# Binder design against hemolysin-coregulated protein

The target is hemolysin-coregulated protein from Thiotrichales.

Target sequence: MAIYLDYEGIQGSVTAAGYQGMTELRHFKFGVLRKVSMKTGEMANRERSLPVFSPVYIEKRMDTATMDLFRSSVVGSQGKRATVHFVSTGNHQLIEYMAYTLENCLISDYLIYDSEFNQVPHEKMQLSYTSLLVSHTVRGANNQAVATQRYGYHLATATSL

Starting minibinder: GELTEDQQEELEELIEELEDAAEDVEGQGEWEPVMDAADKIYILFKKNVGPEQLFLNVLSENFNMPFFFAS

Modelled complex:
């Protein structure tokens, strides 16, 4: 499995067909929290509790995208589109099964560090955003796409897409 | 795979850590303690059961917390 980041205006080292110029991620973390009360006095607040979405947490090895990502984390003020592609390698094919598209993305909490066992530094960061779209491609026995399921959410208006 | 008794106890402690941290979350800026606990849970499962991806949903009387982790 491979995870590729396409960050608007930033070129990485990926050469895989269909993903050229993206940057490869080592780790991806994402969560959603919805506060829900089962106590009698708080049952009415369940309908008012909106989900809170995490930043996207990523970790990658240093590559040609590193200096542009660092610059964006320090001086970037214009939100960018970021798309994270989840790709399976089966039967000599690259098969995308999921993608996260983040709108108005800003980079924060940027850290470069050296792993004791790596010759190339690693970097980790957080991606904030104002809306997201998650797409999932359902596949048949021959890896042919059967359906695509999508979920979108606008954080500023607290609405589904 | 199955977790050992010691690993099950560790998981229970990590879930409690996660739930405690979740009480303080109001926006994107307060997620680090939650993600630190969730990452420890992911590492525990990755070491013992070996998933490249983890969909984890933590349900309690006060929270619903789905997570997606991949590496």
């Amino acid at each position: 499995m491979a995870i590729y980041l396409d960050y608007e205006g930033i070129q990485g080292s990926v050469t895989a067909a269909g993903y050229q110029g993206m940057t490869e991620l080592r780790h991806f973390k994402f969560g959603v929290l919805r506060k829900v009360s089962m106590k009698t006095g708080e049952m009415a607040n369940r309908e008012r509790s909106l989900p809170v979405f995490s930043p996207v947490y990523i970790e990658k090895r240093m590559d040609t995208a590193t200096m542009d990502l660092f610059r964006s984390s320090v001086v970037g003020s214009q939100g960018k589109r970021a798309t994270v592609h989840f790709v399976s390698t089966g039967n000599h094919q690259l098969i995308e099964y999921m993608a996260y598209t983040l709108e108005n993305c800003l980079i924060s909490d940027y850290l470069i560090y050296d792993s004791e066992f790596n010759q190339v530094p690693h970097e980790k960061m957080q991606l904030s955003y104002t809306s997201l779209l998650v797409s999932h491609t359902v596949r048949g026995a021959n890896n042919q796409a059967v359906a695509t399921q999508r979920y979108g959410y606008h954080l500023a208006t607290a609405t589904s897409l | 795979g199955e977790l050992t008794e010691d690993q099950q106890e560790e998981l229970e402690e990590l879930i409690e850590e996660l739930e405690d941290a979740a009480e303080d979350v109001e926006g994107q800026g307060e997620w680090e303690p939650v993600m630190d606990a969730a990452d420890k849970i992911y590492i525990l499962f990755k070491k013992n059961v070996g998933p490249e991806q983890l969909f984890l949903n933590v349900l309690s009387e006060n929270f619903n917390m789905p997570f997606f982790f991949a590496s």

All structures and effects on binding described here are computed, and none has been tested experimentally.

## 1. What does E52D do?

Glu52, in a binder loop, rests against target Met1. The replacement ranks lower than the template, the best design so far. Aspartate keeps the charge with less reach, but no reliable complex emerges to explain the result.

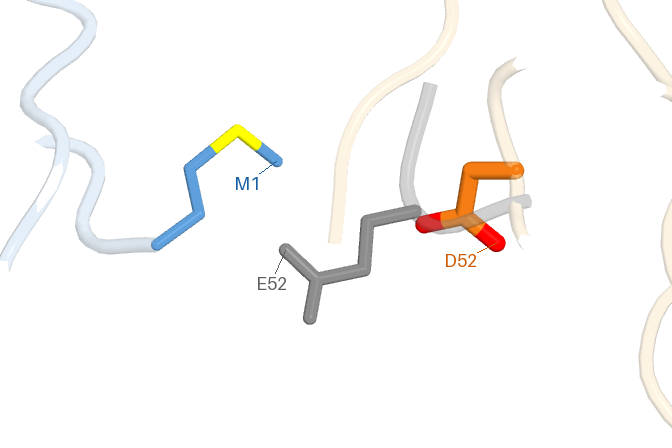
E52D near target Met1, with the old side chain gray, the new one orange and target residues blue. These views use one predicted model apiece and draw its polar contacts as dashes; a bond that most other predictions lack is treated as absent in the text.

## 2. How does D6E+W31F+S71N fare?

Binder Trp31, in the second helix, covers target residues 31–33 and 52–55. Ser71 touches target His27, while Asp6 has no steady contact. The predicted effect is strongly negative, and the binding mode is uncertain. The smaller ring may cover less surface, though any of the three replacements could contribute.

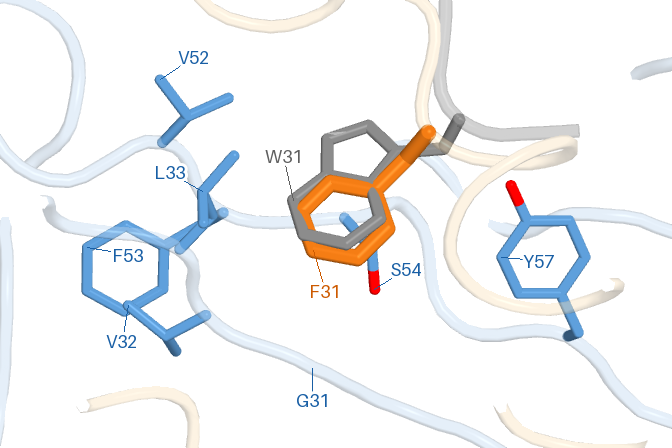
W31F beside target Val32, Leu33, Val52 and Phe53.

## 3. What happens with D39W?

Asp39, on the binder's second helix, lies against target Lys29. The replacement is predicted to diminish binding and yields no dependable placement. A bulky neutral ring may suit this positively charged neighbor less well than a carboxylate.

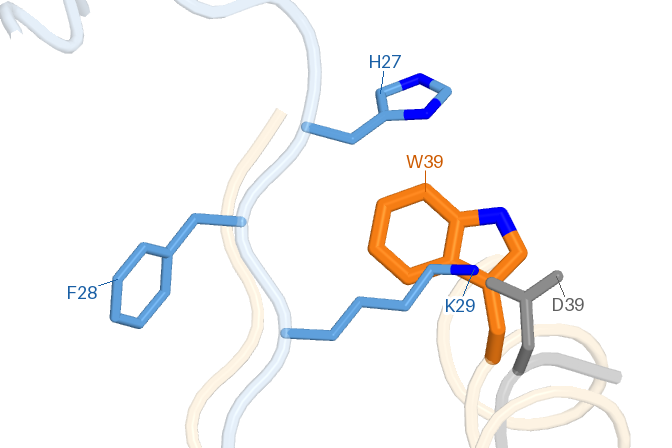
D39W near target His27, Phe28 and Lys29.

## 4. What comes of F69M?

Phe69, on the binder's second strand, also contacts target Lys29. This step is predicted to be neutral, and the template stays. Methionine keeps the contact, suggesting that a long nonpolar chain can stand in for the ring.

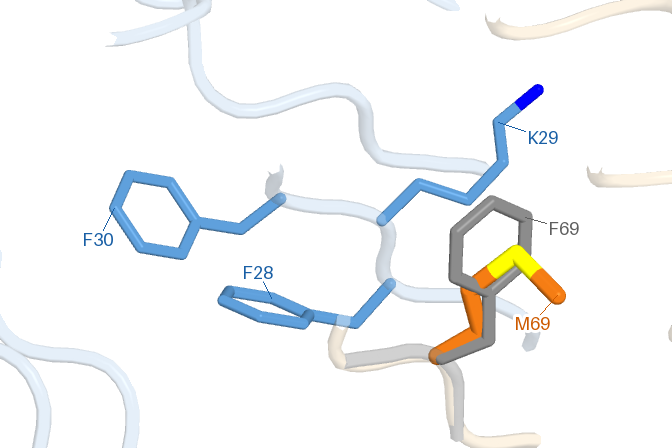
F69M beside target Phe28, Lys29 and Phe30.

## 5. How does W31F+N62K compare?

Binder Trp31 spans its broad target patch, and loop residue Asn62 shares a backbone hydrogen bond with target Val36. The pair ranks much lower, with no trustworthy complex. Trimming Trp31 is again a suspect, but is not tested alone.

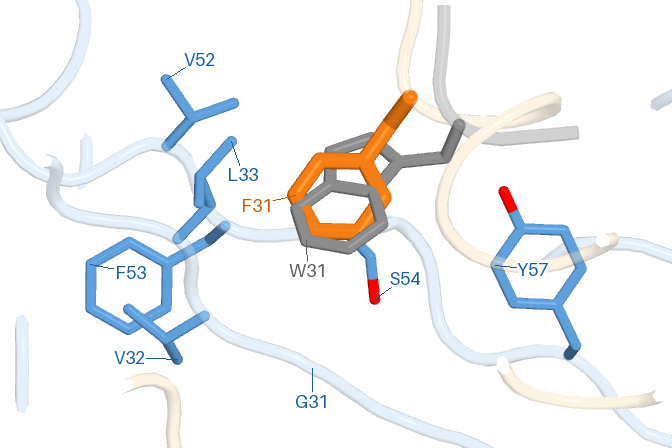
W31F near target Leu33, Val52 and Tyr57.

## 6. What follows from I43R?

Ile43, in the binder's second helix, makes no lasting target contact. The replacement is computed to be favorable and enters the template. Arginine makes none either, and binder Met35 loses touch with target Lys29, so the contacts leave the gain unexplained.

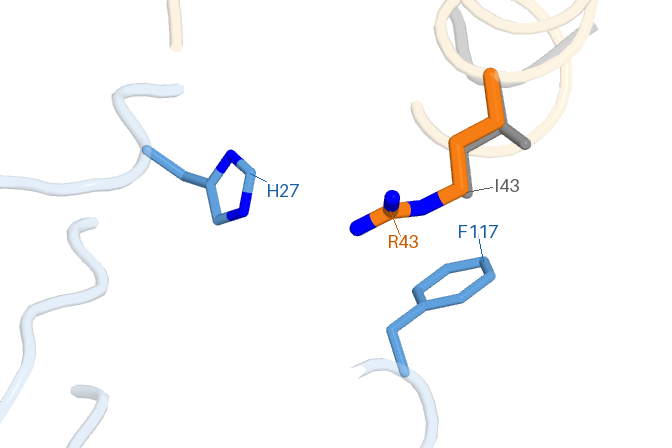
I43R with target His27 and Phe117.

## 7. What does E32I+F63Y+P66V do?

Binder Glu32 hydrogen-bonds to target Gln126 but sits near the like-charged Asp109. On the binder's second strand, Phe63 touches target Leu33 and Lys35, and Pro66 touches and pairs with target Val32.

The combination is predicted to boost binding and is carried forward. Ile32 meets target Tyr57, Tyr63 keeps both contacts, and Val66 retains the backbone bond. Relief of charge repulsion may help, as may valine's preference for strands.

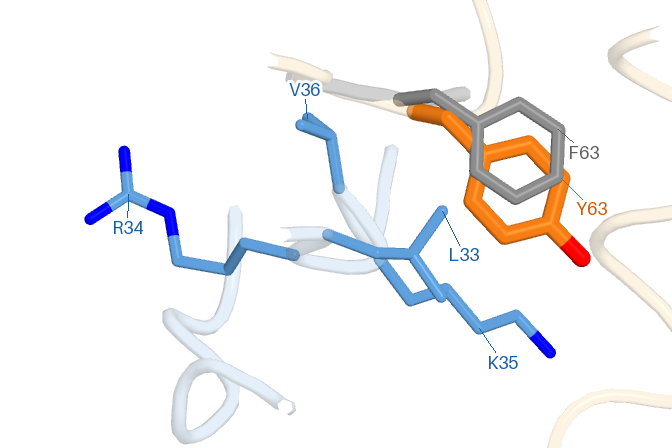
F63Y beside target Leu33, Arg34 and Lys35.

## 8. How does I32Y+P51V+E52D+N64D fare?

In the binder, Ile32 touches target Tyr57, Glu52 touches target Met1, and Pro51 has no steady partner. Asn64 pairs with target Arg34's backbone and contacts Val36.

This step ranks higher and becomes the template. Tyr32 keeps the Tyr57 contact and hydrogen-bonds to target Asp109, plausibly a good match of hydroxyl and carboxylate. Asp64 retains only its backbone bond, Val51 stays clear and Asp52 grazes Met1. E52D, unfavorable alone, may simply be offset by its companions.

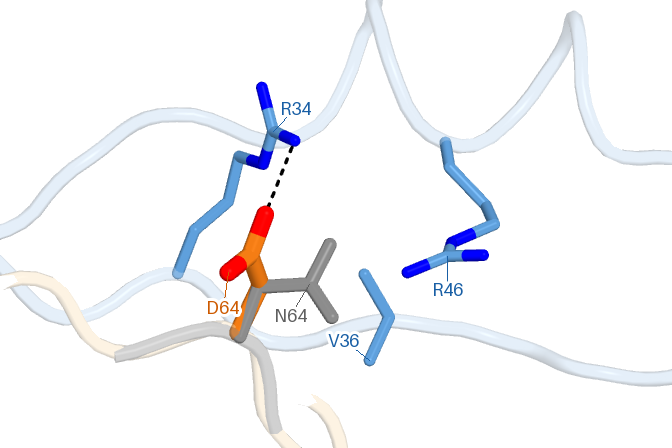
N64D near target Arg34, Val36 and Arg46.

## 9. What happens with L59A+N62Y+V66N+F67N?

Binder Asn62 and Val66 pair with the backbone of target Val36 and Val32, Phe67 covers target Gly31, and Leu59 has no regular contact. The set is predicted to be highly deleterious, leaving the complex undefined. Two asparagines may weaken the pairing strand, and losing leucine could loosen the fold.

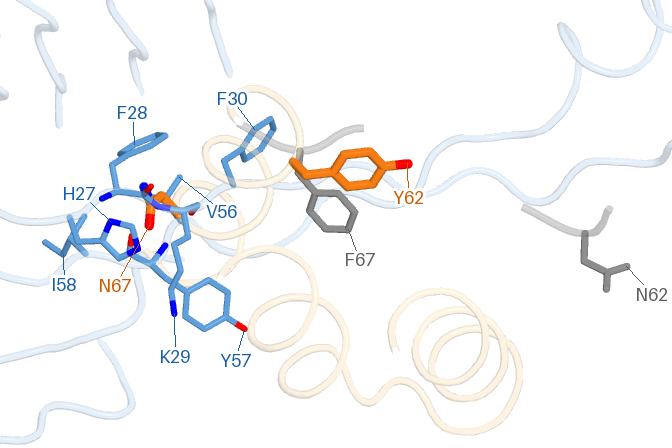
F67N and N62Y laid onto the template's pose, with target Phe28, Phe30 and Tyr57.

## 10. What comes of V25I+W31F+D39G+F68W?

Binder Val25 grazes target Leu33 and Val52, Trp31 holds its patch, and Asp39 engages target His27 and Lys29. Binder Phe68 nestles among target Phe28, Phe86, Met98 and Tyr100.

The predicted effect is negative. Phe31 keeps most of the patch but misses target Pro55 and Tyr57, Trp68 misses Tyr100, Gly39 loses both partners, and Ile25 only brushes Leu33. These losses probably add up.

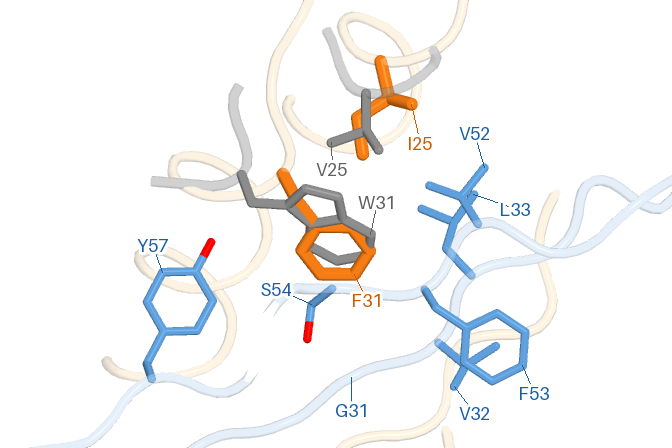
W31F and V25I with target Leu33, Val52 and Tyr57.

## 11. How does K46F+N62K compare?

Lys46, in the binder's second helix, has no steady contact, while Asn62 pairs with target Val36. The replacements are predicted to be beneficial, and both are kept. Lys62 preserves the backbone bond, Phe46 stays off the interface, and binder Asp52 settles against target Met1. The cause is unclear, but tolerance of lysine here points toward W31F as the problem in step 5.

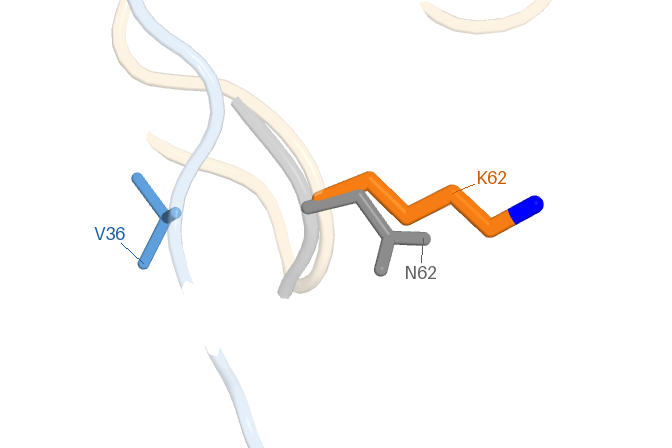
N62K beside target Val36.

## 12. What follows from Y63V+F67M+A70I?

Along the binder's second strand, Tyr63 touches target Leu33 and Lys35, and Phe67 covers target Gly31. Ala70 touches target Phe86 and bonds through its backbone to His27 and Phe28. The variant ranks far lower and cannot be placed reliably. Losing two rings, or crowding position 70, may be responsible.

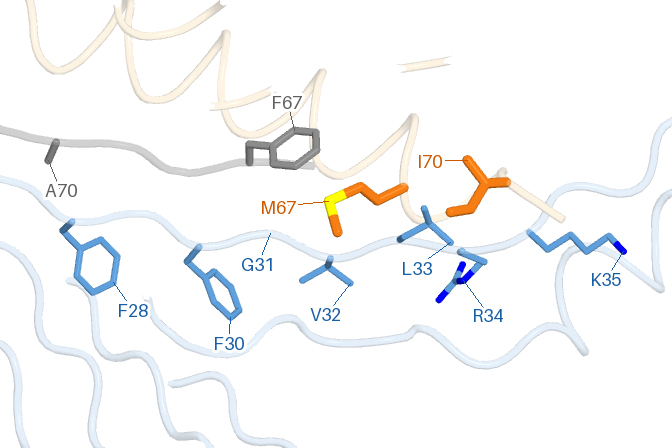
A70I and F67M laid onto the template's pose, with target Phe28, Gly31 and Leu33.

## 13. What does D39T+E61V+M65W+S71H do?

Binder Asp39 and Ser71 hydrogen-bond to target His27, Met65 contacts target Leu33, and Glu61 skims target Val36. The set is computed to be very unfavorable, with no settled binding mode. Disturbing both His27 partners is one possible cause, and tryptophan's bulk another.

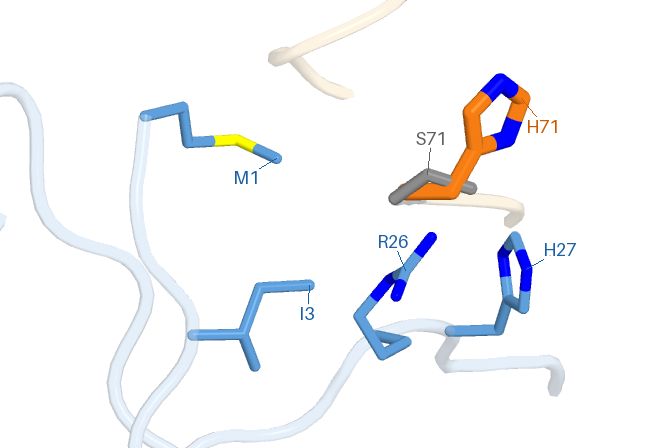
S71H near target Met1, Arg26 and His27.

## 14. How does E26D+E61Y+V66A+F68I fare?

Binder Glu26 forms a salt bridge with target Lys35, Glu61 skims target Val36, Val66 pairs with target Val32, and Phe68 occupies its hydrophobic pocket.

Predicted binding diminishes sharply. The backbone bonds at 66 and 68 survive and Tyr61 still skims Val36, but Asp26 loses the bridge and Ile68 loses all four pocket contacts. Both side chains appear too short.

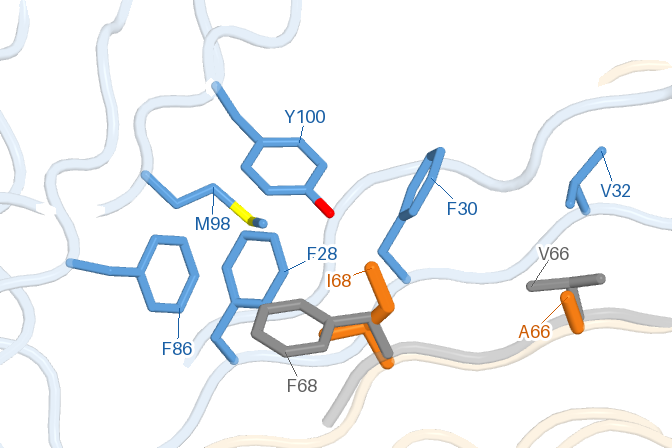
F68I and V66A with target Phe28, Val32, Phe86, Met98 and Tyr100.

## 15. What happens with W31G+Y63S+F69L?

Binder Trp31 covers its patch, Tyr63 meets target Leu33 and Lys35, and Phe69 lies on target His27 and Lys29. The predicted effect is severely negative, and no credible complex forms. Removing three aromatic rings probably strips away too much packing surface.

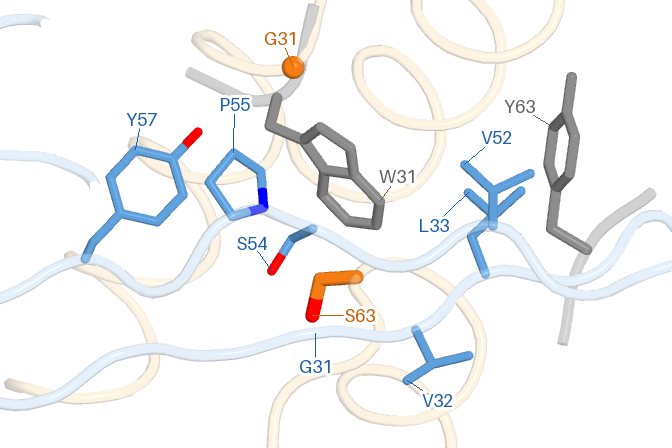
W31G and Y63S laid onto the template's pose, with target Leu33, Val52 and Tyr57.

## 16. What comes of V66I+F69A+A70V?

Binder Val66 and Ala70 pair with the target strand, flanking Phe69 and its contacts with target His27 and Lys29. This step ranks much lower. The pairing persists and Val70 reaches target Ile3, but Ala69 only grazes its neighbors, and binder Asp39 and Ser71 lose their His27 hydrogen bonds. Since methionine was tolerated earlier, position 69 may need length more than aromaticity.

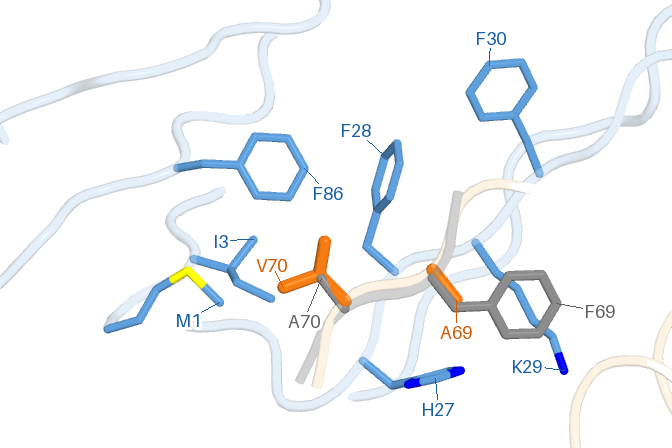
A70V and F69A with target Ile3, His27, Lys29 and Phe86.

## 17. How does D64E+F68K compare?

Binder Asp64 and Phe68 pair with target Arg34 and Phe30, and Phe68 also fills the pocket. The pair is predicted to be strongly deleterious. Both backbone bonds remain and Lys68 touches all four pocket residues, but burying a charge there is probably costly. Binder Glu26 also loses its salt bridge.

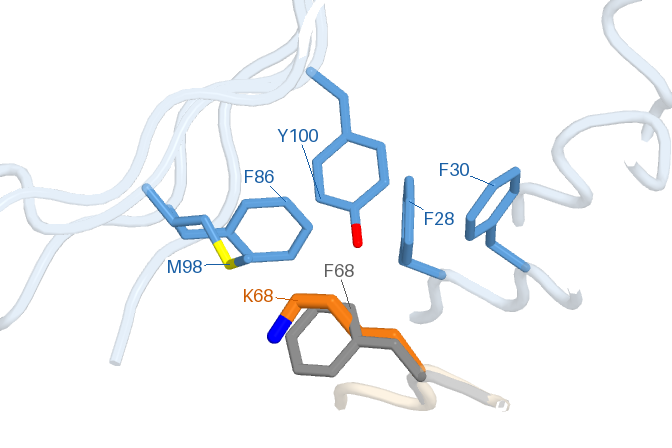
F68K among target Phe28, Phe86, Met98 and Tyr100.

## 18. What follows from D39K+E61K+K62I?

Binder Asp39 engages target His27 and Lys29, while Glu61 skims target Val36 and Lys62 pairs with it. The variant ranks far lower, without a dependable complex. Lysine at 39 may repel Lys29, though its effect is not isolated.

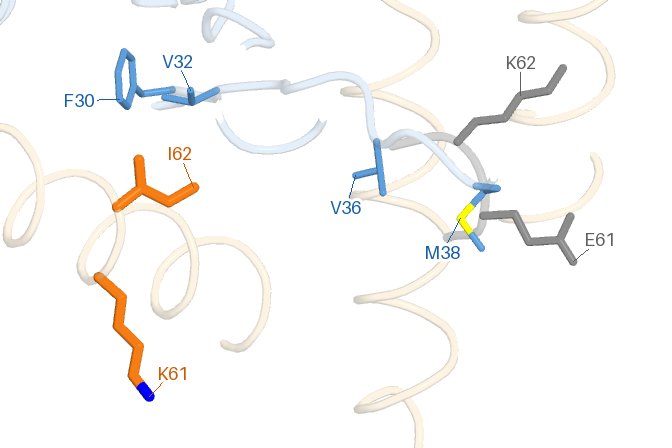
K62I and E61K laid onto the template's pose, with target Val36 and Met38.

## What does this target want from a binder?

The best design comes from step 11 and also carries the replacements of steps 6, 7 and 8. It ranks far higher than the start, with a confidently modeled interface.

Final sequence: GELTEDQQEELEELIEELEDAAEDVEGQGEWYPVMDAADKIYRLFFKNVGVDQLFLNVLSEKYDMVFFFAS

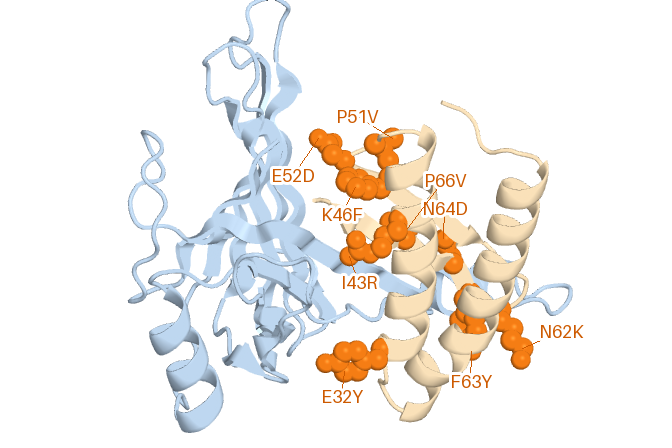
The final complex, with the target pale blue, the binder pale orange and side chains that differ from the start as orange spheres.

The predictions favor a binder strand, around positions 62–70, that pairs with the target backbone from Phe28 to Val36. It works best with phenylalanine at 68 for the hydrophobic pocket, aromatic rings at 63 and 67, and a sizable nonpolar side chain at 69.

On the binder's helices, the models favor Trp31 for broad packing, Tyr32 for target Tyr57 and Asp109, Asp39 for target His27 and Lys29, and Glu26 for target Lys35. They argue against shrinking the aromatic anchors, putting charge in the pocket, or placing like charges near target Asp109 or Lys29. Most of these preferences are inferred from combined replacements, so each one's share remains uncertain.